# Side-chain swaps in a nanobody against a deaminase immunity protein

The target is the double-stranded DNA deaminase immunity protein of Burkholderia cenocepacia.

Target sequence: MYADDFDGEIEIDEVDSLVEFLSRRPAFDANNFVLTFEESGFPQLNIFAKNDIAVVYYMDIGENFVSKGNSASGGTEKFYENKLGGEVDLSKDCVVSKEQMIEAAKQFFATKQRPEQLTWSEL

Starting nanobody, numbered sequentially like the target: QVQLQESGGGLVQAGGSLRLSCTTSGFDLIILMLSWFRQAPGEEREFVGAIALSNGRKDYADSVKGRFTISRDNAKNTFYLQMNSLKTEDTAVYYCAALVIEVDGDGKGLDYWGQGTQVTVSS

The two are predicted to dock like this:
Amino acid sequence: MYADDFDGEIEIDEVDSLVEFLSRRPAFDANNFVLTFEESGFPQLNIFAKNDIAVVYYMDIGENFVSKGNSASGGTEKFYENKLGGEVDLSKDCVVSKEQMIEAAKQFFATKQRPEQLTWSEL
Amino acid sequence: QVQLQESGGGLVQAGGSLRLSCTTSGFDLIILMLSWFRQAPGEEREFVGAIALSNGRKDYADSVKGRFTISRDNAKNTFYLQMNSLKTEDTAVYYCAALVIEVDGDGKGLDYWGQGTQVTVSS
């Protein structure tokens, strides 16, 4: 699996390495992960992570989804696109826990399909 | 407000080449994916190709593989579709579409579409 974060791209062949990689927070207590099996880059998971929360995008040709959190009162949570900043405010309605994000990534690693362990909003 | 603007369409002979441009405008946005679609009269919109902005990976419809190439300007506000070895069946209106997160928006992301540019391939 090709895996990208603030510090660049690596190849991941084992789930334990994936879990370790997804725990990295190189700057701003944050990271942005991109996970894909295909040289085409699709399907992919694009993950904004900060501390113990995340927002997960599943992106495929013609079918794009964002994680749906449990319950939010509205508002946004700040995430970062890259190591230098690139601040982005994402809806709290989309926020899931780090544990939910990791389980979704593990299912994507195993199946190469949209993880069923998250609830999704279609984009 | 995000806007996409296609240009470079026109009339070309079979076997010829054209280069389409898609210029993104809209400040404070993150582009996750840019796609090209086409639609001939009376037909459904057809996928042509896409680029994932996070890692630069590209995918193409089988009907255009080896003939069409997506690229990005270094300024990262203009995307190109280079169309070579054109066939009469490539005649269509070509659209660019982008999956975008507005930095200060609702934080969910939206697909934005251009208005299209006509490509006509004569025999």
């Amino acid at each position: 699996m090709y895996a990208d974060d603030f510090d660049g791209e690596i190849e991941i062949d084992e789930v334990d390495s994936l879990v370790e990689f997804l725990s990295r927070r190189p700057a701003f207590d944050a990271n942005n992960f991109v996970l894909t099996f295909e040289e085409s880059g699709f399907p992919q998971l694009n993950i904004f992570a900060k501390n113990d929360i995340a927002v997960v995008y599943y992106m495929d040709i013609g079918e794009n989804f964002v994680s749906k959190g449990n319950s939010a009162s509205g508002g946004t949570e700040k995430f970062y696109e890259n190591k230098l900043g690139g601040e982005v405010d994402l809806s709290k309605d989309c926020v899931v826990s780090k544990e939910q994000m990791i389980e979704a990534a593990k299912q994507f690693f195993a199946t190469k399909q949209r993880p069923e362990q998250l609830t999704w909003s279609e984009l | 407000q995000v806007q996409l603007q296609e240009s470079g369409g026109g009339l070309v002979q079979a076997g010829g080449s054209l280069r389409l441009s898609c210029t993104t405008s809209g400040f404070d946005l993150i582009i996750l994916m840019l796609s090209w679609f086409r639609q001939a009269p009376g037909e459904e919109r057809e996928f042509v190709g896409a680029i994932a902005l996070s890692n630069g990976r590209k995918d193409y419809a089988d009907s255009v593989k080896g003939r069409f190439t997506i690229s990005r300007d270094n300024a990262k506000n203009t995307f190109y579709l280079q169309m070579n070895s054109l066939k009469t069946e490539d005649t269509a209106v070509y659209y660019c579409a982008a999956l975008v997160i507005e930095v200060d928006g609702d934080g969910k992301g939206l697909d934005y579409w251009g208005q299209g540019t006509q490509v006509t391939v004569s025999s």

Every structure and outcome here comes from computer prediction, with nothing measured in a lab.

Mutant 1. The nanobody takes Ile30Glu in CDR1, with Leu99Gln and Ile101Tyr in CDR3. Ile30 rests against target Glu81 and Val88, Leu99 against target Met59, Asn64 and Leu123, and Ile101 against target Phe48, Tyr57 and Leu90. Predicted binding is far weaker than for the start, and no reliable pose emerges. Polar or bulkier groups probably suit these largely hydrophobic patches poorly.

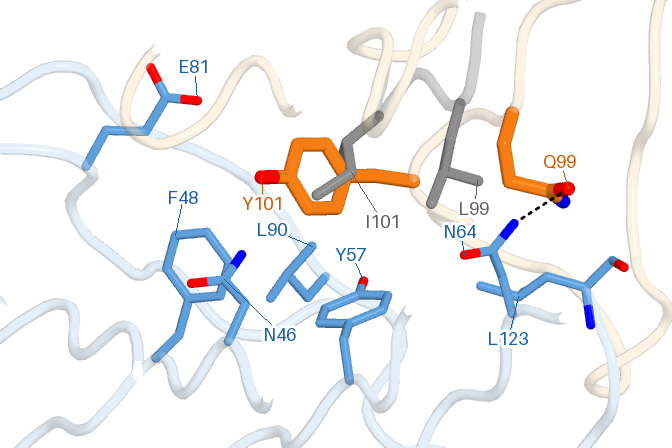
Ile101Tyr and Leu99Gln, with old side chains in gray, new ones in orange, and target residues including Phe48, Tyr57 and Leu123 in blue. Dashes in these pictures mark polar contacts in a single prediction; some don't hold up in repeat predictions, and the text doesn't count them.

Mutant 2. Ala52Phe and Arg57Phe in CDR2 accompany Ile101Tyr. Ala52 touches target Phe42, Arg57 forms a salt bridge with target Glu9 and lies along the Glu39 to Gly41 loop, and Ile101 occupies its hydrophobic patch. The mutant ranks far worse and cannot be placed with confidence. Lost charge pairing and crowding by the rings are both plausible causes.

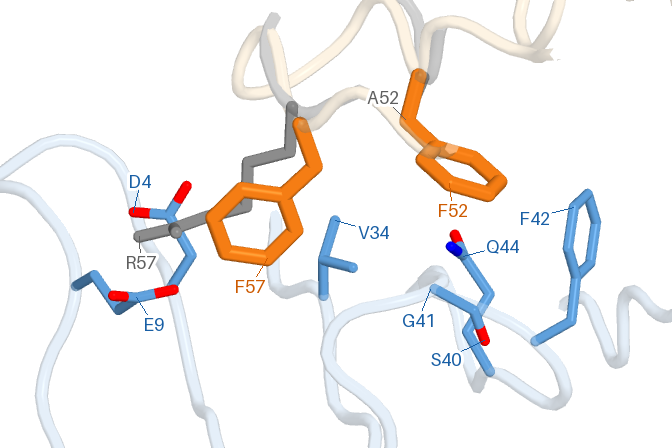
Arg57Phe and Ala52Phe near target Glu9 and Phe42, with the old binder laid onto the new pose.

Mutant 3. Met33Arg, Ser54Gly and Gly107Ser alter one residue in each CDR. Met33 leans on target Phe42, Ser54 touches target Val34 and hydrogen-bonds to Gln44, and Gly107 only grazes the target around Leu90. This combination comes out far behind in the prediction, with no dependable pose. A charge beside the Phe42 ring may be costly, though the swaps cannot be separated.

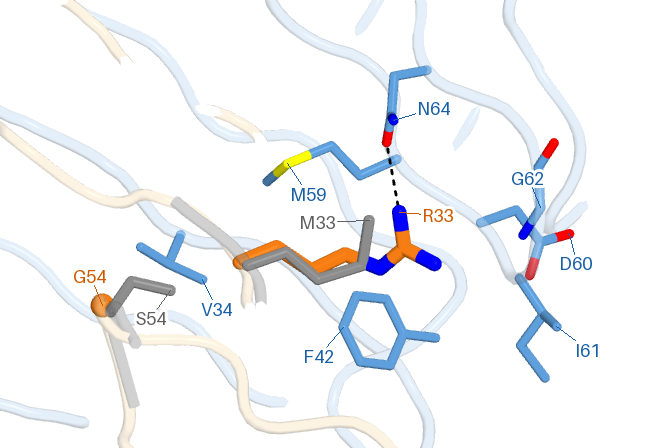
Met33Arg and Ser54Gly with target Val34, Phe42, Met59 and Ile61.

Mutant 4. Asn55Tyr and Asp59Thr in CDR2 join Glu102Asn in CDR3. Asn55 brushes target Asp4, Val34 and Thr36, Asp59 sits against target Ser40, and Glu102 has no steady partner. The mutant underperforms in silico. Its pose is too uncertain for contacts to explain why.

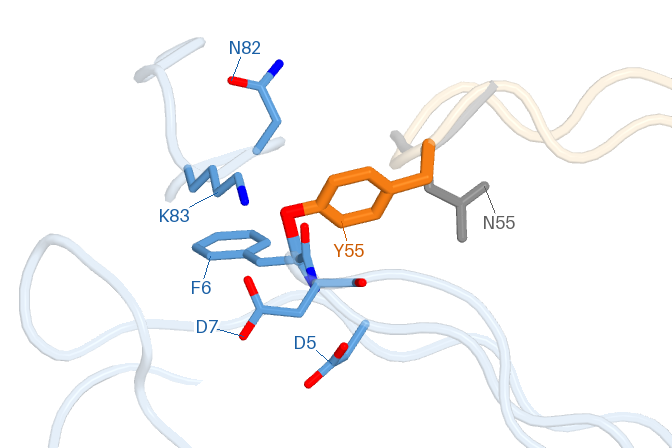
Asn55Tyr near target Phe6 and Asn82, with the old binder laid onto the new pose.

Mutant 5. Lys108Ser changes a single CDR3 residue, which lies against target Ser91 and Cys94. The swap is expected to reduce affinity, so the start remains the best design so far. Serine only skims target Tyr57, Val66, Cys94 and Leu123, suggesting that it gives up lysine's packing and offers little in return.

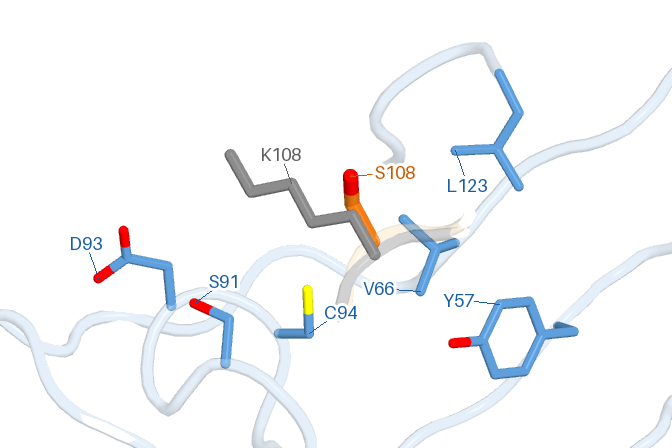
Lys108Ser with target Tyr57, Val66, Ser91 and Cys94.

Mutant 6. Lys108Pro replaces the same lysine beside target Ser91 and Cys94. Predicted binding is far stronger, and the swap is carried forward. Proline nestles against target Val66, Cys94 and Leu123, while its backbone hydrogen-bonds to target Tyr57. Elsewhere, nanobody Asp111 gains a hydrogen bond to target Asn64. The nonpolar ring probably fills this patch and stiffens the loop in a way that neither lysine nor serine can.

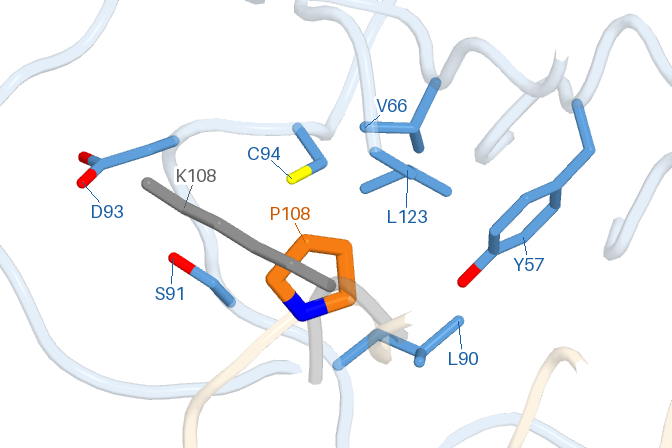
Lys108Pro with target Tyr57, Val66, Cys94 and Leu123.

Mutant 7. Ser54Gly comes with Val103Arg and Gly105Ser in CDR3. In the best design so far, Ser54 hydrogen-bonds to target Asn46, Val103 pairs backbone to backbone with target Asp89, and Gly105 lightly touches target Thr76 and Asp89. The mutant ranks better, and all three swaps stay. Arg103 forms a salt bridge with target Glu81 and a hydrogen bond to the Gly86 backbone, while Gly54 and Ser105 make only faint contact. The new charge pair is the likeliest contributor, although it is not tested alone.

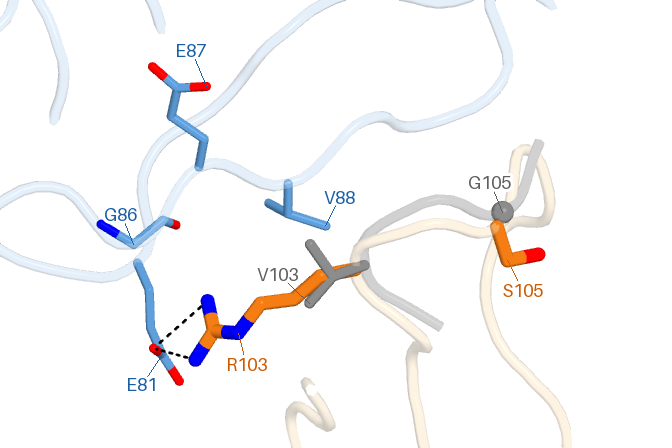
Val103Arg and Gly105Ser with target Glu81, Gly86 and Val88.

Mutant 8. Lys58Thr in CDR2 is combined with Asp104Arg and Leu110Ser in CDR3. Lys58 grazes target Glu39 and Ser40, and the other two have no lasting contact. The set comes out ahead in the prediction and is kept. Thr58 and Ser110 add no contacts, and Arg104 sits near the like charge of target Lys78. Nanobody Arg103 gains a backbone hydrogen bond with target Asp89, but the swapped residues' own contacts do not explain the gain.

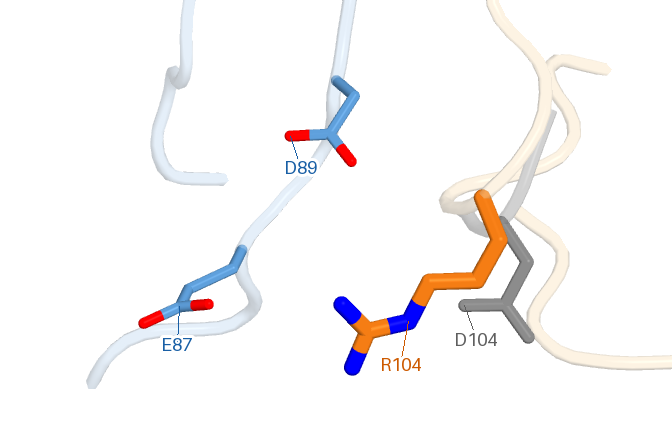
Asp104Arg with target Glu87 and Asp89.

Mutant 9. The swaps are Arg57Ile, Thr58Tyr and Arg103Tyr. Arg57 now forms salt bridges with target Glu9 and Glu39, Arg103 forms one with target Glu81, and Thr58 skims target Glu39 and Ser40. Together they are expected to reduce affinity sharply. No trustworthy pose remains, plausibly because uncharged side chains cannot replace the arginines at two acidic sites.

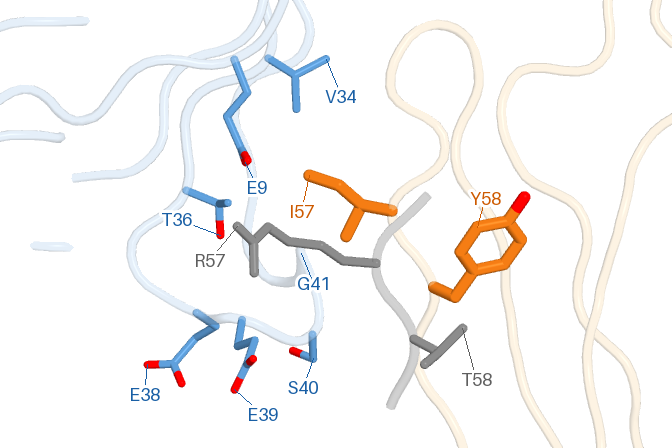
Arg57Ile and Thr58Tyr with target Glu9, Glu39 and Ser40.

Mutant 10. Ile30Leu and Ala52Asn are joined by Asp106Ser in CDR3. Ile30 contacts target Glu81 and Val88, Ala52 meets target Phe42, and Asp106 shares a backbone hydrogen bond with target Ser91. The mutant ranks worse. Leu30 trades Val88 for target Phe48, Ser106 keeps the backbone bond, and Asn52 adds hydrogen bonds to target Gly41 and Gln44. Nearby, nanobody Asn55 loses target Val34 and Arg57 loses target Tyr2, so the new bonds may not repay the disturbance to CDR2.

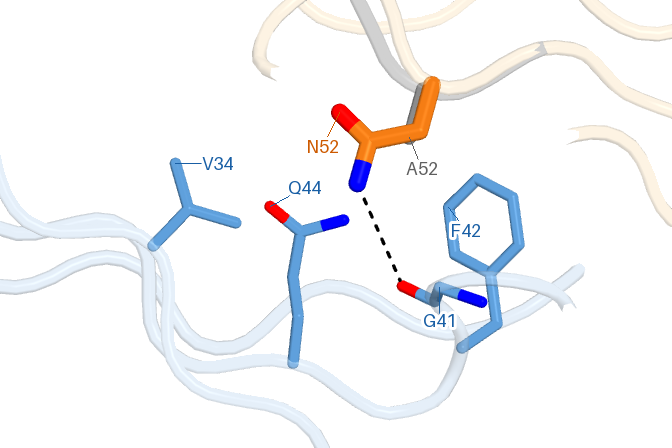
Ala52Asn with target Gly41, Phe42 and Gln44.

Mutant 11. Ala52Arg, Gly54Ala and Pro108Gly come together. Ala52 touches target Phe42, Gly54 brushes target Val34, and Pro108 sits among target Val66, Cys94 and Leu123. Predicted binding is about the same, and the swaps are not kept. The pose shifts, Arg52 forms a salt bridge with target Asp4, and Gly108 retains little contact. New interactions may offset the loss of proline's packing.

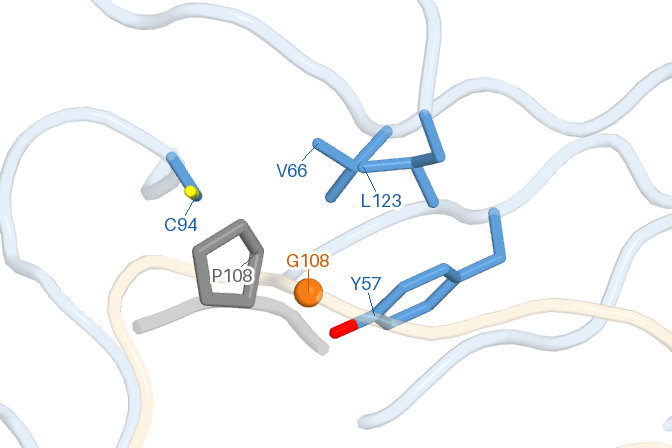
Pro108Gly with target Tyr57, Val66, Cys94 and Leu123.

Mutant 12. Leu32Ile in CDR1 accompanies Arg57Phe and Ile101Glu. Leu32 rests on target Tyr57 and Met59, Arg57 pairs with target Glu9 and Glu39, and Ile101 meets target Phe48, Tyr57 and Leu90. The mutant underperforms heavily in silico. In a different pose, Ile32 keeps leucine's partners, Phe57 lies against target Val34 and Phe42 without salt bridges, and Glu101 hydrogen-bonds to target Tyr57 but leaves Phe48 and Leu90. Removing a paired charge and putting another into a hydrophobic patch probably both hurt.

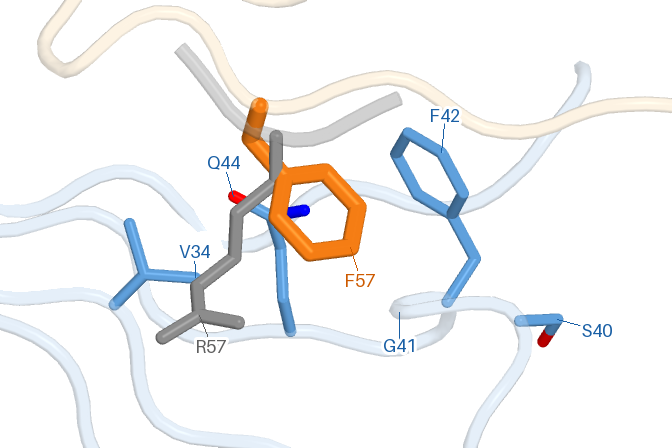
Arg57Phe near target Val34 and Phe42, with the old binder laid onto the new pose.

Mutant 13. Arg57Tyr, Thr58Gln and Gly107Tyr replace the same salt-bridging arginine, its lightly engaged neighbor, and a glycine that grazes target Asp89 and Leu90. The result ranks far worse. Nanobody Tyr57 hydrogen-bonds to target Glu9, Gln58 makes a backbone bond with target Ser40, and Tyr107 finds no steady partner. A neutral hydrogen bond seems a poor substitute for two salt bridges.

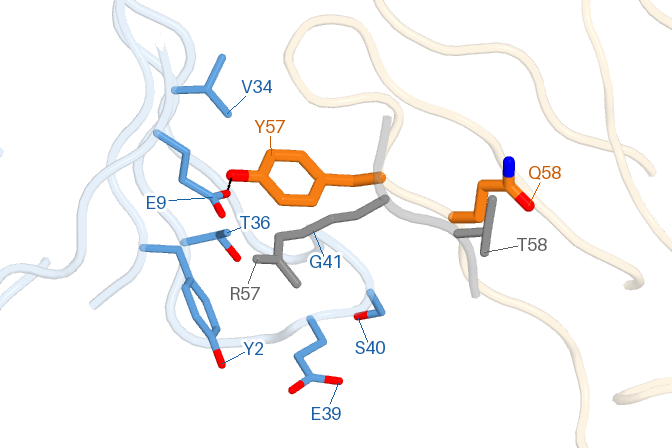
Arg57Tyr and Thr58Gln with target Glu9, Glu39 and Ser40.

Mutant 14. Ala52Tyr and Asn55His are combined with Gly109Val in CDR3. Ala52 contacts target Phe42, Asn55 rests on target Val34, and Gly109 just reaches target Leu123. Predicted binding is much weaker, with no convincing pose. All three swaps add bulk, so crowding is a possible cause.

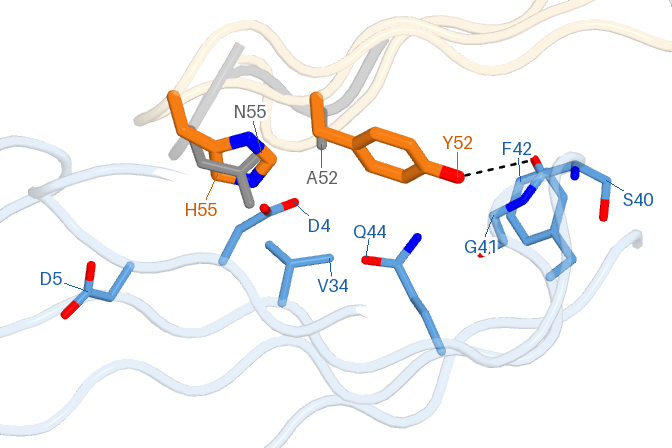
Ala52Tyr and Asn55His near target Val34 and Phe42, with the old binder laid onto the new pose.

Mutant 15. Ile30Leu comes with Leu53Gly in CDR2 and Glu102Ile in CDR3. Ile30 touches target Glu81 and Val88, Leu53 has no stable contact, and Glu102 skims target Asp89. The mutant comes out slightly ahead in the prediction and is kept. Leu30 reaches target Phe48 as nanobody Ile101 lets go of it, and nanobody Asn55 gains a hydrogen bond to target Thr36. Gly53 and Ile102 have no steady partners. Since Leu30 makes the same contacts in mutant 10, the small gain may instead reflect altered loop shape or one less negative charge near Asp89.

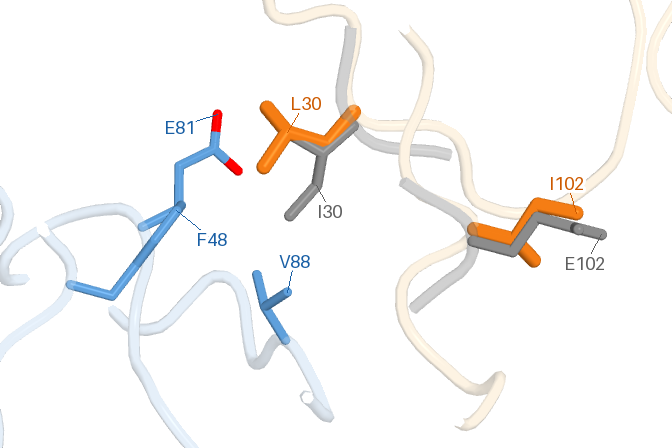
Ile30Leu and Glu102Ile with target Phe48, Glu81 and Val88.

Mutant 15 is the best design overall and ranks far better than the start in the prediction. It carries Ile30Leu, Leu53Gly, Ser54Gly, Lys58Thr, Glu102Ile, Val103Arg, Asp104Arg, Gly105Ser, Lys108Pro and Leu110Ser.

Final sequence: QVQLQESGGGLVQAGGSLRLSCTTSGFDLLILMLSWFRQAPGEEREFVGAIAGGNGRTDYADSVKGRFTISRDNAKNTFYLQMNSLKTEDTAVYYCAALVIIRRSDGPGSDYWGQGTQVTVSS

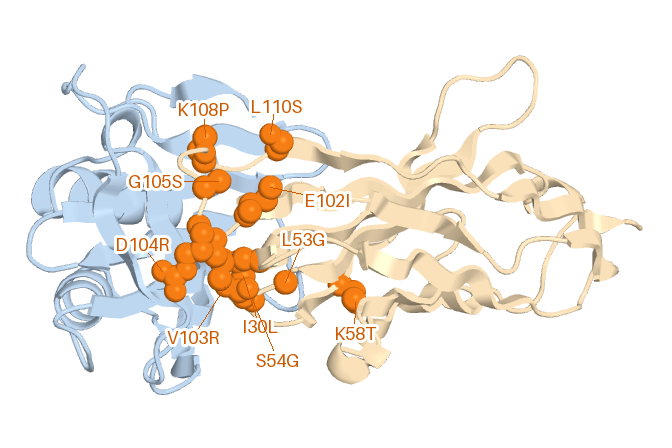
The whole final complex, with the target in pale blue, the nanobody in pale orange, and side chains that differ from the start as orange spheres.

Against this target, the predictions favor hydrophobic packing flanked by paired charges. Nanobody Leu30, Leu32, Leu99 and Ile101 cover target Phe48, Tyr57, Met59, Leu90 and Leu123, while nanobody Met33, Phe47, Ala50 and Ala52 gather around target Phe42 and Ile61. Proline at nanobody position 108, facing target Val66, Cys94 and Leu123, is the only gain traced to a single swap. Arginine is favored at nanobody position 57, beside target Glu9 and Glu39, and at 103, beside target Glu81. Nanobody Asn55, Asp59 and Asp111 add hydrogen bonds through short polar side chains.

The predictions disfavor nanobodies that lose Arg57, put polar or charged groups at 30, 33, 99 or 101, or place an aromatic ring at 52, though each of these cautions rests on swaps made in combination.